# Mutating a minibinder against a metal-binding protein from Enterobacterales

Target sequence: MKKLLLPSIIAISAFTSTAYASNHNVVEVYKTESCGCCTLWADGVKEAGFNVKVNIVSETQLMKKYQQAGVPNNLLSCHFATYQGKDLVGHIPVDSLKNIDLVNKSKSGIAVAGMPAGSLGMYAGDYKEPYQVIAFDKSGNQSLFKSYN

Starting binder: MIEVTKKGDVYLIDFNKGPYRIIFNKKTKKIIGDIPVDIPELKDYLSEEEYKDVSEAVVKARQ

The predicted pose of the binder on its target:
Amino acid sequence: MKKLLLPSIIAISAFTSTAYASNHNVVEVYKTESCGCCTLWADGVKEAGFNVKVNIVSETQLMKKYQQAGVPNNLLSCHFATYQGKDLVGHIPVDSLKNIDLVNKSKSGIAVAGMPAGSLGMYAGDYKEPYQVIAFDKSGNQSLFKSYN
Amino acid sequence: MIEVTKKGDVYLIDFNKGPYRIIFNKKTKKIIGDIPVDIPELKDYLSEEEYKDVSEAVVKARQ
């Protein structure tokens, strides 16, 4: 007596499991049209392998981004970005972007104040200034994330 | 108020009322940064030749 084998084909549906959290996986940059150092920063982040989207905004729109993010006045710079659900202010180094998951969950963002010479996008030949990446929250609490140079 | 700091081949030009800064490289004649279109006070901190070089670099960078 021959056994009837039913072919159970389990169709593995290759779901392209592209969970679209697009804003979290993209470095989304907001800069004024004339900001050259902002462009150089965005280019450096892209060259490091990040997916980068650049939005051109007015200076008023940029200041509104800072205000809505609760960026402390001592941490202002020339551009604003988002990555992995964190707010980014200024010339954040690639190393800090790669380690952004180490930022305390109570902190909403990280910042490099001003435009330090030798930071990403602020090239000054061999001259480099020491600078800090500061983590901040919307209540104005700040802590050191990492020091550079 | 403007502060000019000279470090080898670069001038760091800081503007007192904000985070704005430019870096001018006197060898390459290039700038990095974002500045107001018109900064006549800068003449008080630079030689005539330096001011001409920085002003030309600003014009080129804004094109």

All structures and outcomes here come from computational prediction, not from an assay.

## Design 1

Does Lys7Glu/Arg21Leu give stronger binding than the starting binder, our first incumbent?

Prediction: No, binding weakens greatly, and no reliable complex emerges. In the incumbent, Lys7 on strand 1 rests against the target's Tyr127. Arg21 on strand 3 contacts the target's Met115 and Met122, hydrogen-bonds to the Met115 backbone and forms a salt bridge with Glu129. Leucine can make neither polar interaction, though either mutation could be responsible.

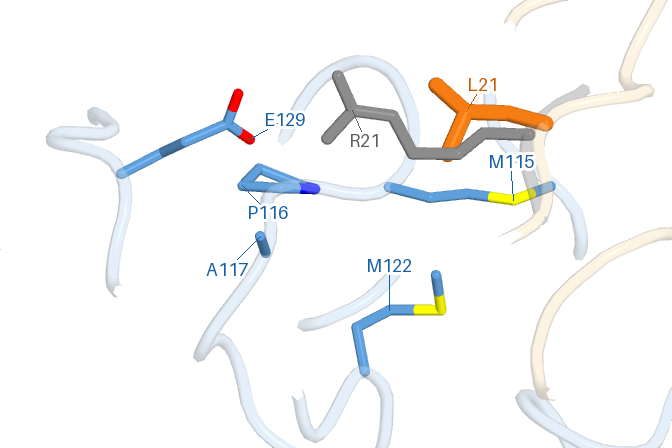
Arg21Leu laid onto the incumbent's pose near target Met115, Met122 and Glu129, with the old side chain gray, the new one orange and target residues blue. In every panel, a dashed line is a polar contact in that particular model; some don't hold up in repeat predictions, and the text doesn't count them.

## Design 2

Does Leu12Lys/Tyr20Asp leave binding intact?

Prediction: No, it severely impairs binding, leaving the placement uncertain. Leu12 on strand 2 originally lies against the target's Tyr127, and the loop residue Tyr20 hydrogen-bonds to the target's Glu59. Charging a hydrophobic contact and putting an acid near a glutamate are both plausible costs.

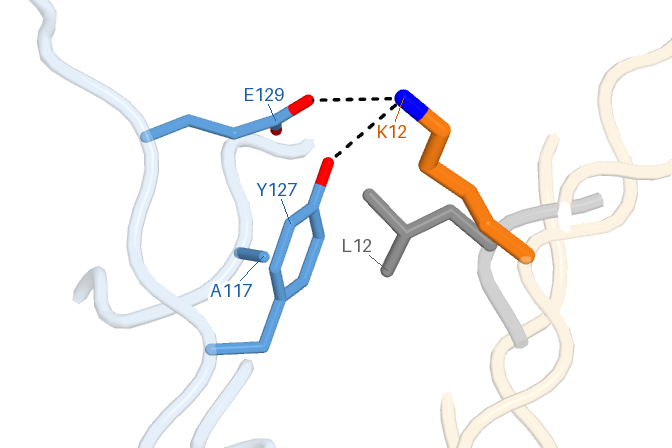
Leu12Lys near target Ala117, Tyr127 and Glu129.

## Design 3

What happens to binding with Ile32Glu?

Prediction: Binding decreases. Ile32 on strand 4 nestles against the target's Cys37, Leu40, Met122 and Tyr123, whereas glutamate only grazes Leu40 and Tyr123. This largely hydrophobic patch probably offers little compensation for taking a charge out of water.

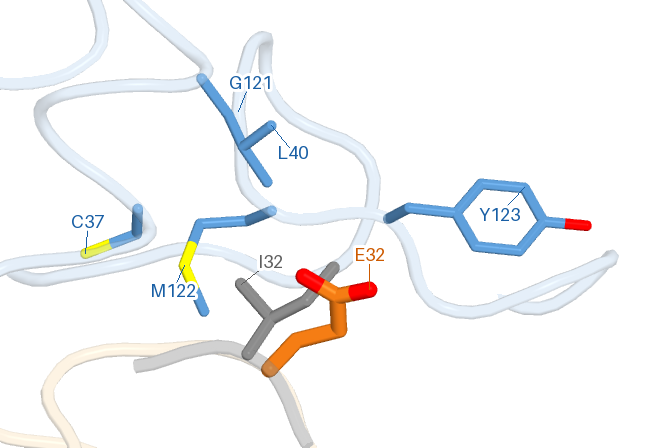
Ile32Glu near target Cys37, Leu40, Met122 and Tyr123.

## Design 4

Does Arg21Leu alone strengthen binding?

Prediction: No, binding weakens greatly, again without a dependable complex. This mutation is enough to produce a loss like that of Design 1. Leucine could still offer a greasy surface to the target's methionines, so arginine's reach and its bonds to Glu129 and the Met115 backbone are probably what matter.

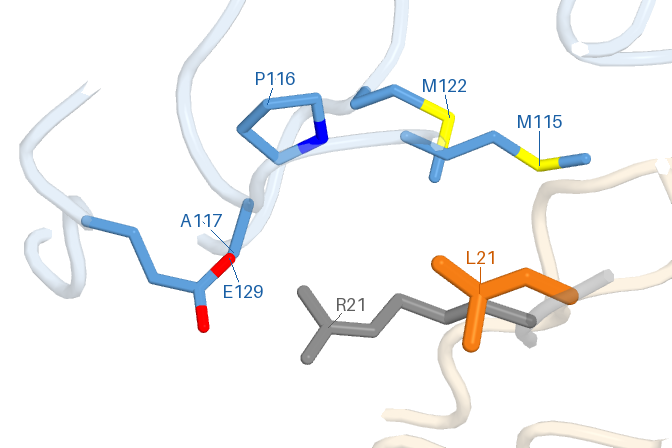
Arg21Leu near target Met115, Met122 and Glu129.

## Design 5

Does binding survive Glu48Gln/Arg62Tyr?

Prediction: Yes, essentially untouched. Both positions lie on the binder's helix 2 and start without lasting target contact. Gln48 still has none, while Tyr62 touches the target's Ser34 and hydrogen-bonds to its backbone. The added contact brings no evident benefit, and the incumbent stays.

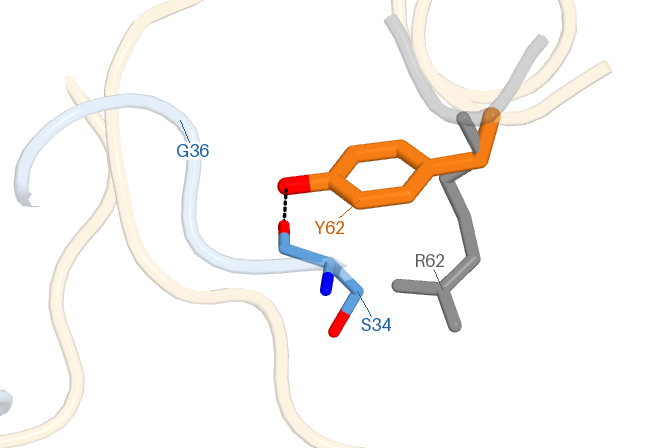
Arg62Tyr near target Ser34 and Gly36.

## Design 6

How does binding respond to Ile35Tyr?

Prediction: Binding increases, and this design becomes the incumbent. Neither side chain at this loop position contacts the target consistently, but the neighboring Asp34 gains contacts with the target's Cys78 and Met115. The benefit may be indirect, through how the binder's loop settles.

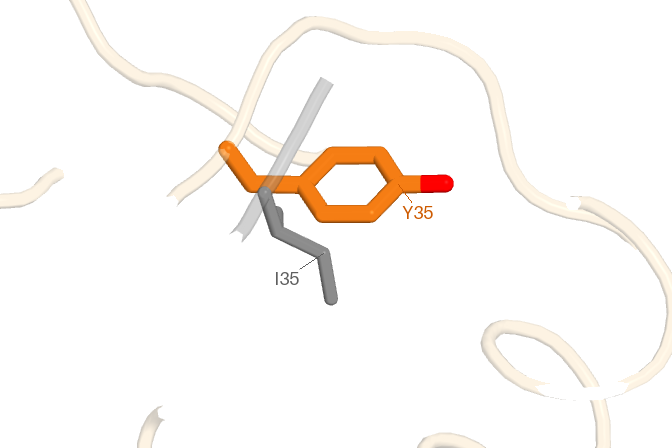
Ile35Tyr, with no target residue close enough to be drawn.

## Design 7

Does Ile23Phe/Ile32His bind more strongly than the incumbent?

Prediction: No, binding is much weaker. On strand 3, Phe23 keeps isoleucine's contacts with the target's Ala117, Met122 and Ala124. His32 still meets the target's Leu40 and Met122, and trades side-chain packing with Tyr123 for a hydrogen bond to its backbone. Elsewhere, the binder's Leu12 loses Ala117 and its Arg21 loses Met122, suggesting that one or both rings disturb the fit.

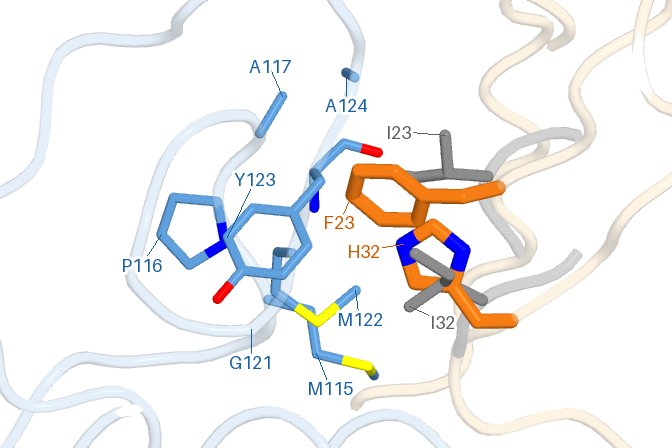
Ile23Phe/Ile32His near target Ala117, Met122, Tyr123 and Ala124.

## Design 8

Is binding preserved with Lys7Tyr/Asp34Ile?

Prediction: No, it is badly impaired, and no arrangement can be trusted. The incumbent's Lys7 meets the target's Tyr127, and its loop residue Asp34 sits against the target's Cys35, Cys78 and Met115. Branched, nonpolar isoleucine may suit that loop poorly, but Tyr7 could also be the cause.

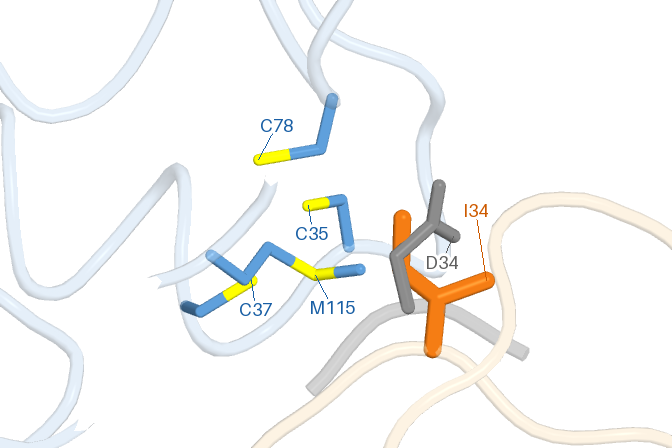
Asp34Ile near target Cys35, Cys37, Cys78 and Met115.

## Design 9

What does Asp34Asn/Pro36Asn do to binding?

Prediction: Binding increases, and both mutations are carried forward. Asn34 keeps the target's Cys35 and Met115 but leaves Cys78. In the same loop, Asn36 hydrogen-bonds to the target's Glu59, where proline had no regular contact.

Backbone-to-backbone hydrogen bonds also appear, from the binder's Gly33 to the target's Gly36 and Cys37, and from its Tyr35 to the target's Ser34. Removing a charge, releasing proline's constraint, or both may let the backbones pair.

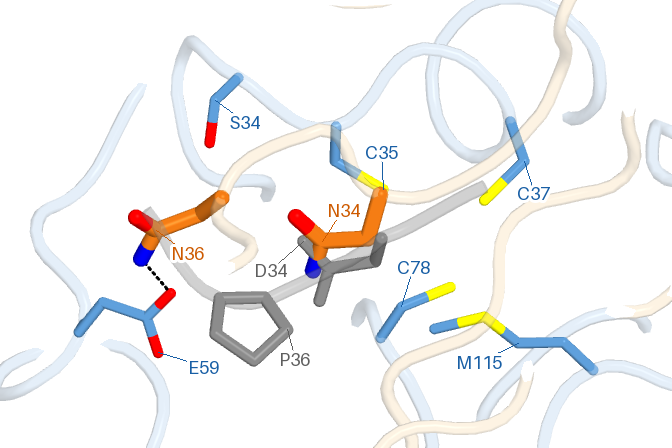
Asp34Asn/Pro36Asn near target Ser34, Cys35, Glu59 and Met115.

## Design 10

Does Gly18Thr/Ile32Val bring about stronger binding?

Prediction: Yes, stronger binding results, making this the incumbent. Loop position 18 has no persistent target contact before or after. Ile32 met the target's Leu40, Met122 and Tyr123, while the smaller valine meets Cys37 and Met122. The binder's Tyr20 also comes to rest against the target's Glu59 and Cys78. Either mutation might encourage this closer seating.

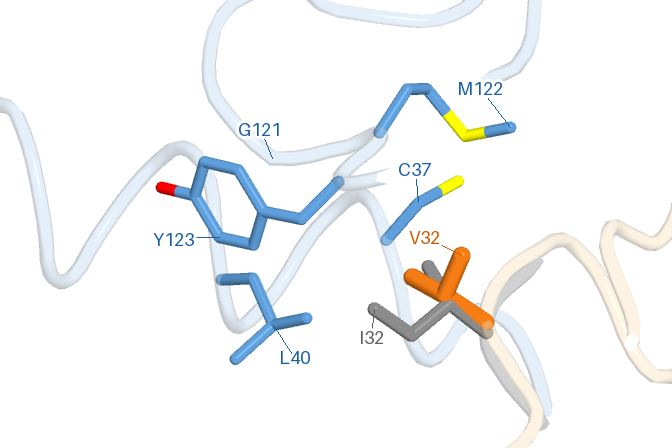
Ile32Val near target Cys37, Leu40, Met122 and Tyr123.

## Design 11

Does Leu12Tyr/Tyr35Thr leave binding intact?

Prediction: No, it severely impairs binding. Tyr12 keeps the target's Tyr127 and adds Ala117. Thr35 hydrogen-bonds to the backbone of the target's Ser34 but lacks tyrosine's contact with Gly36. The binder's Asn36 gains Ser34, yet Val32 loses Cys37, Asn34 loses Cys35 and Gly33 loses its bond to Gly36. This stretch appears to loosen, through either mutation or both.

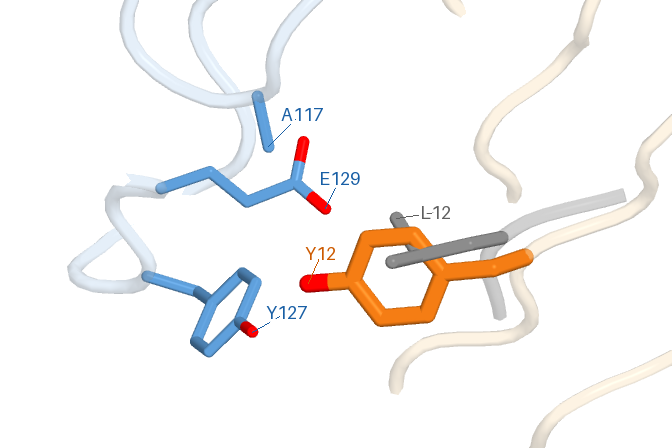
Leu12Tyr near target Ala117, Tyr127 and Glu129.

## Design 12

What happens to binding when Val32Ile restores the original residue?

Prediction: Binding stays put, and the incumbent keeps valine. Isoleucine retains the target's Met122 and exchanges Cys37 for Leu40 and Tyr123. Both branched hydrophobic residues seem to suit this patch, which suggests that Gly18Thr supplies much of the gain in Design 10.

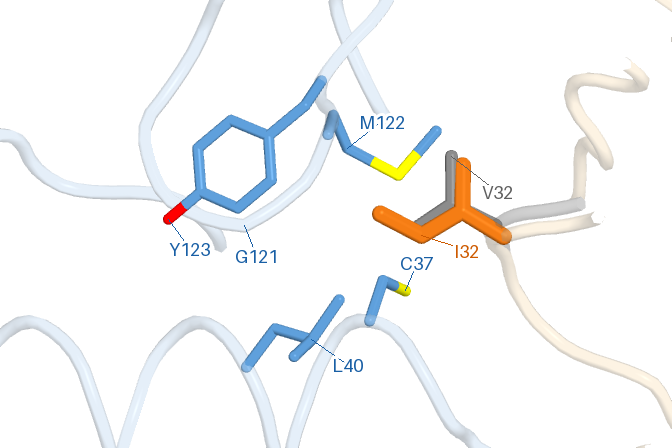
Val32Ile near target Cys37, Leu40, Met122 and Tyr123.

## Design 13

Does Asn34Ser improve on the incumbent?

Prediction: No, binding weakens. Asparagine fits against the target's Cys35 and Met115, while serine only brushes these and the target's Ser34 and Cys37. Serine is also polar and neutral, but is probably too short to fill the space.

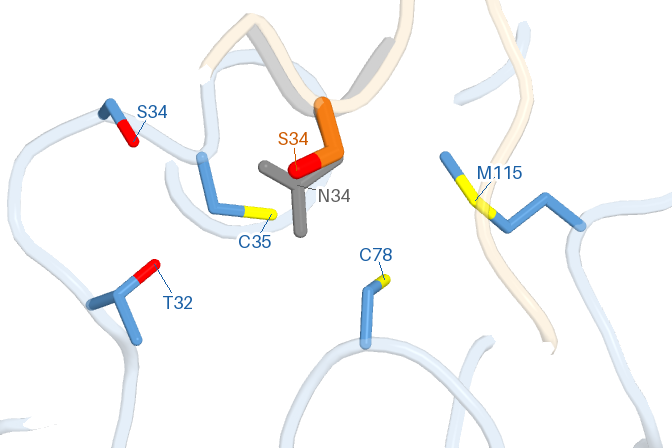
Asn34Ser near target Ser34, Cys35, Cys78 and Met115.

## Design 14

Does binding withstand Ile23Phe/Gly33Val?

Prediction: No, it falls sharply, with no credible docking. The incumbent's Ile23 covers the target's Ala117, Met122 and Ala124, and Gly33 on strand 4 pairs with the backbone of the target's Gly36 and Cys37. Added bulk could crowd either site. Phe23 also features in the large loss of Design 7, but is never tested alone.

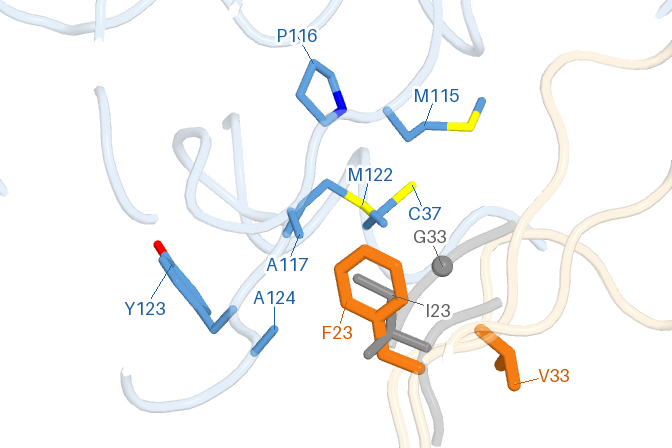
Ile23Phe/Gly33Val near target Cys37, Ala117, Met122 and Ala124.

## Design 15

How does binding change with Tyr20His/Gly33Val?

Prediction: Binding decreases greatly. Tyr20 hydrogen-bonds to the target's Glu59 and lies against Cys78 and Met115, whereas histidine only skims Glu59 and Met115. Val33 preserves glycine's backbone bonds, and Val32 gains the target's Leu40. However, the binder's Pro19 loses Leu76 and Ser77, and Tyr35 loses its bond to Ser34. The shorter ring may anchor its loop poorly, though Val33 could contribute.

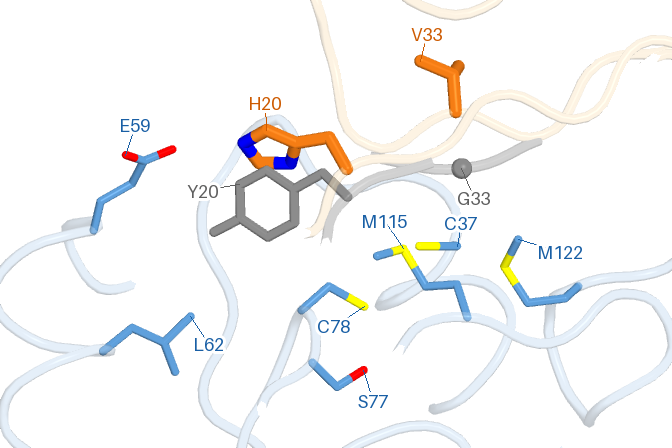
Tyr20His/Gly33Val near target Cys37, Glu59, Cys78 and Met115.

## Design 16

Does Leu12Tyr/Tyr20Arg yield stronger binding?

Prediction: No, binding weakens greatly. Tyr12 meets the target's Tyr127 as leucine does. Arg20 forms a salt bridge with the target's Glu59 but gives up Cys78 and Met115, and the binder's Val32 loses Cys37. A charge pair may not make up for the ring's packing, although Tyr12, shared with Design 11, is also suspect.

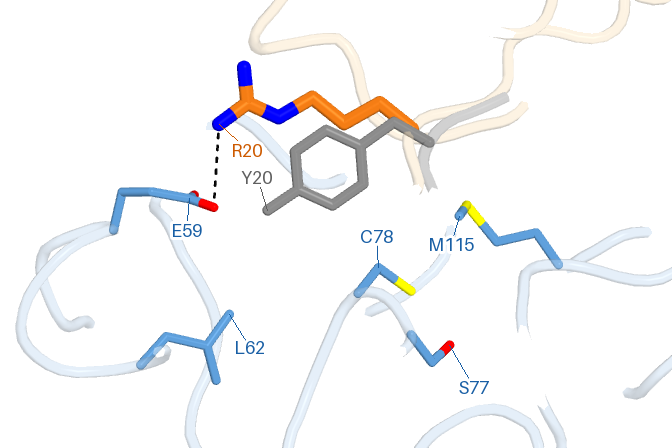
Tyr20Arg near target Glu59, Cys78 and Met115.

## Design 17

Does Ile23Met leave binding intact?

Prediction: Yes, it is about the same, and the incumbent stays. Methionine keeps the target's Ala117, Met122 and Ala124 and adds Tyr123. Its flexible hydrophobic chain presumably adapts to the surface that isoleucine already covers.

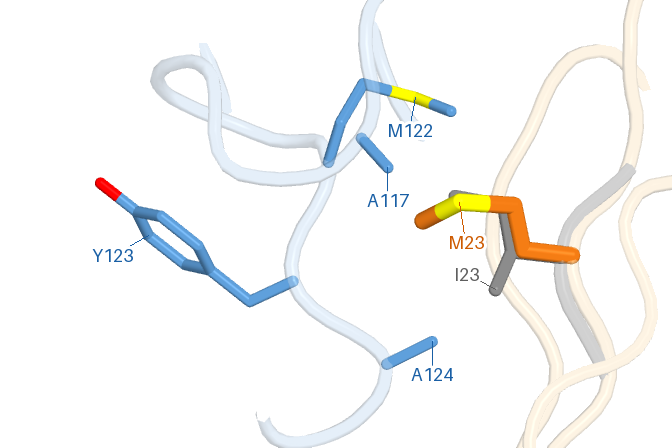
Ile23Met near target Ala117, Met122, Tyr123 and Ala124.

## Design 18

What happens to binding with Tyr20Glu?

Prediction: Binding decreases. Tyrosine's hydrogen bond and packing give way to a negative charge close to the target's Glu59, and the binder's Val32 loses Cys37. Repulsion and the missing ring probably both contribute.

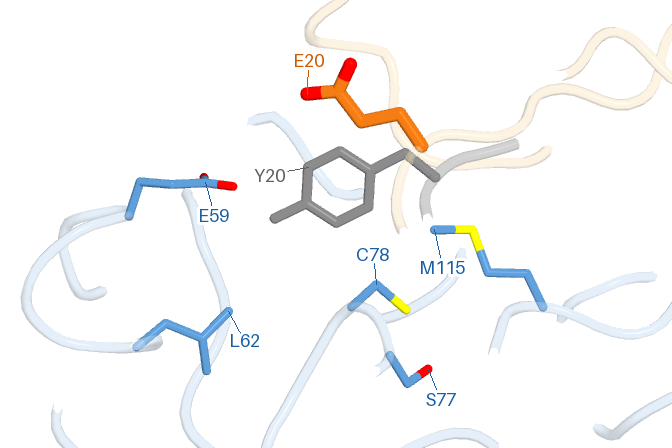
Tyr20Glu near target Glu59, Cys78 and Met115.

## What this target wants from a binder

The best binder is Design 10, which carries Gly18Thr/Ile32Val/Asp34Asn/Ile35Tyr/Pro36Asn. It has a confidently modelled interface and is predicted to bind far better than the starting binder.

Final binder: MIEVTKKGDVYLIDFNKTPYRIIFNKKTKKIVGNYNVDIPELKDYLSEEEYKDVSEAVVKARQ

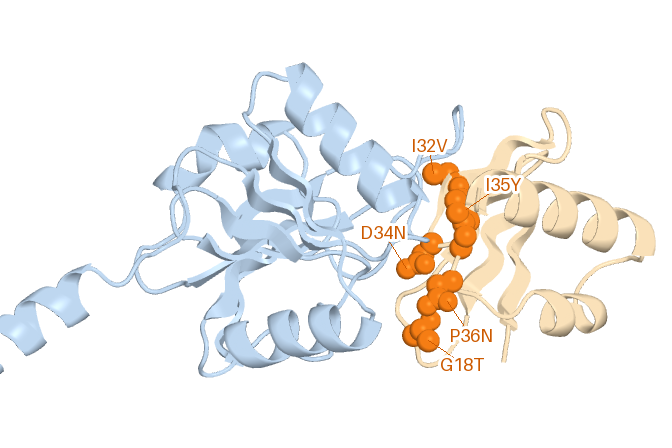
The final complex, with the target pale blue, the binder pale orange and side chains that differ from the start as orange spheres.

The predictions favor arginine at binder position 21, reaching the target's Glu129 and Met115 backbone, and tyrosine at 20, combining a hydrogen bond to Glu59 with packing on Cys78 and Met115. Around the target's Met122 they favor aliphatic side chains: isoleucine or methionine at 23, and valine or isoleucine at 32. The binder's Lys7 and Leu12 flank the target's Tyr127, and its Pro19 covers Leu76 and Ser77, though none is tested alone.

The favored binder stretch Gly33, Asn34, Tyr35 and Asn36 lets the backbone pair with the target's Ser34, Gly36 and Cys37. Thr18 and Asn36 have no steady contact in the final complex, so any help they give is probably indirect.

The predictions argue against leucine at 21, glutamate at 20 or 32, and serine at 34. Rings at 12, 23 or 32 and valine at 33 also warrant caution, although they appear only in paired mutations.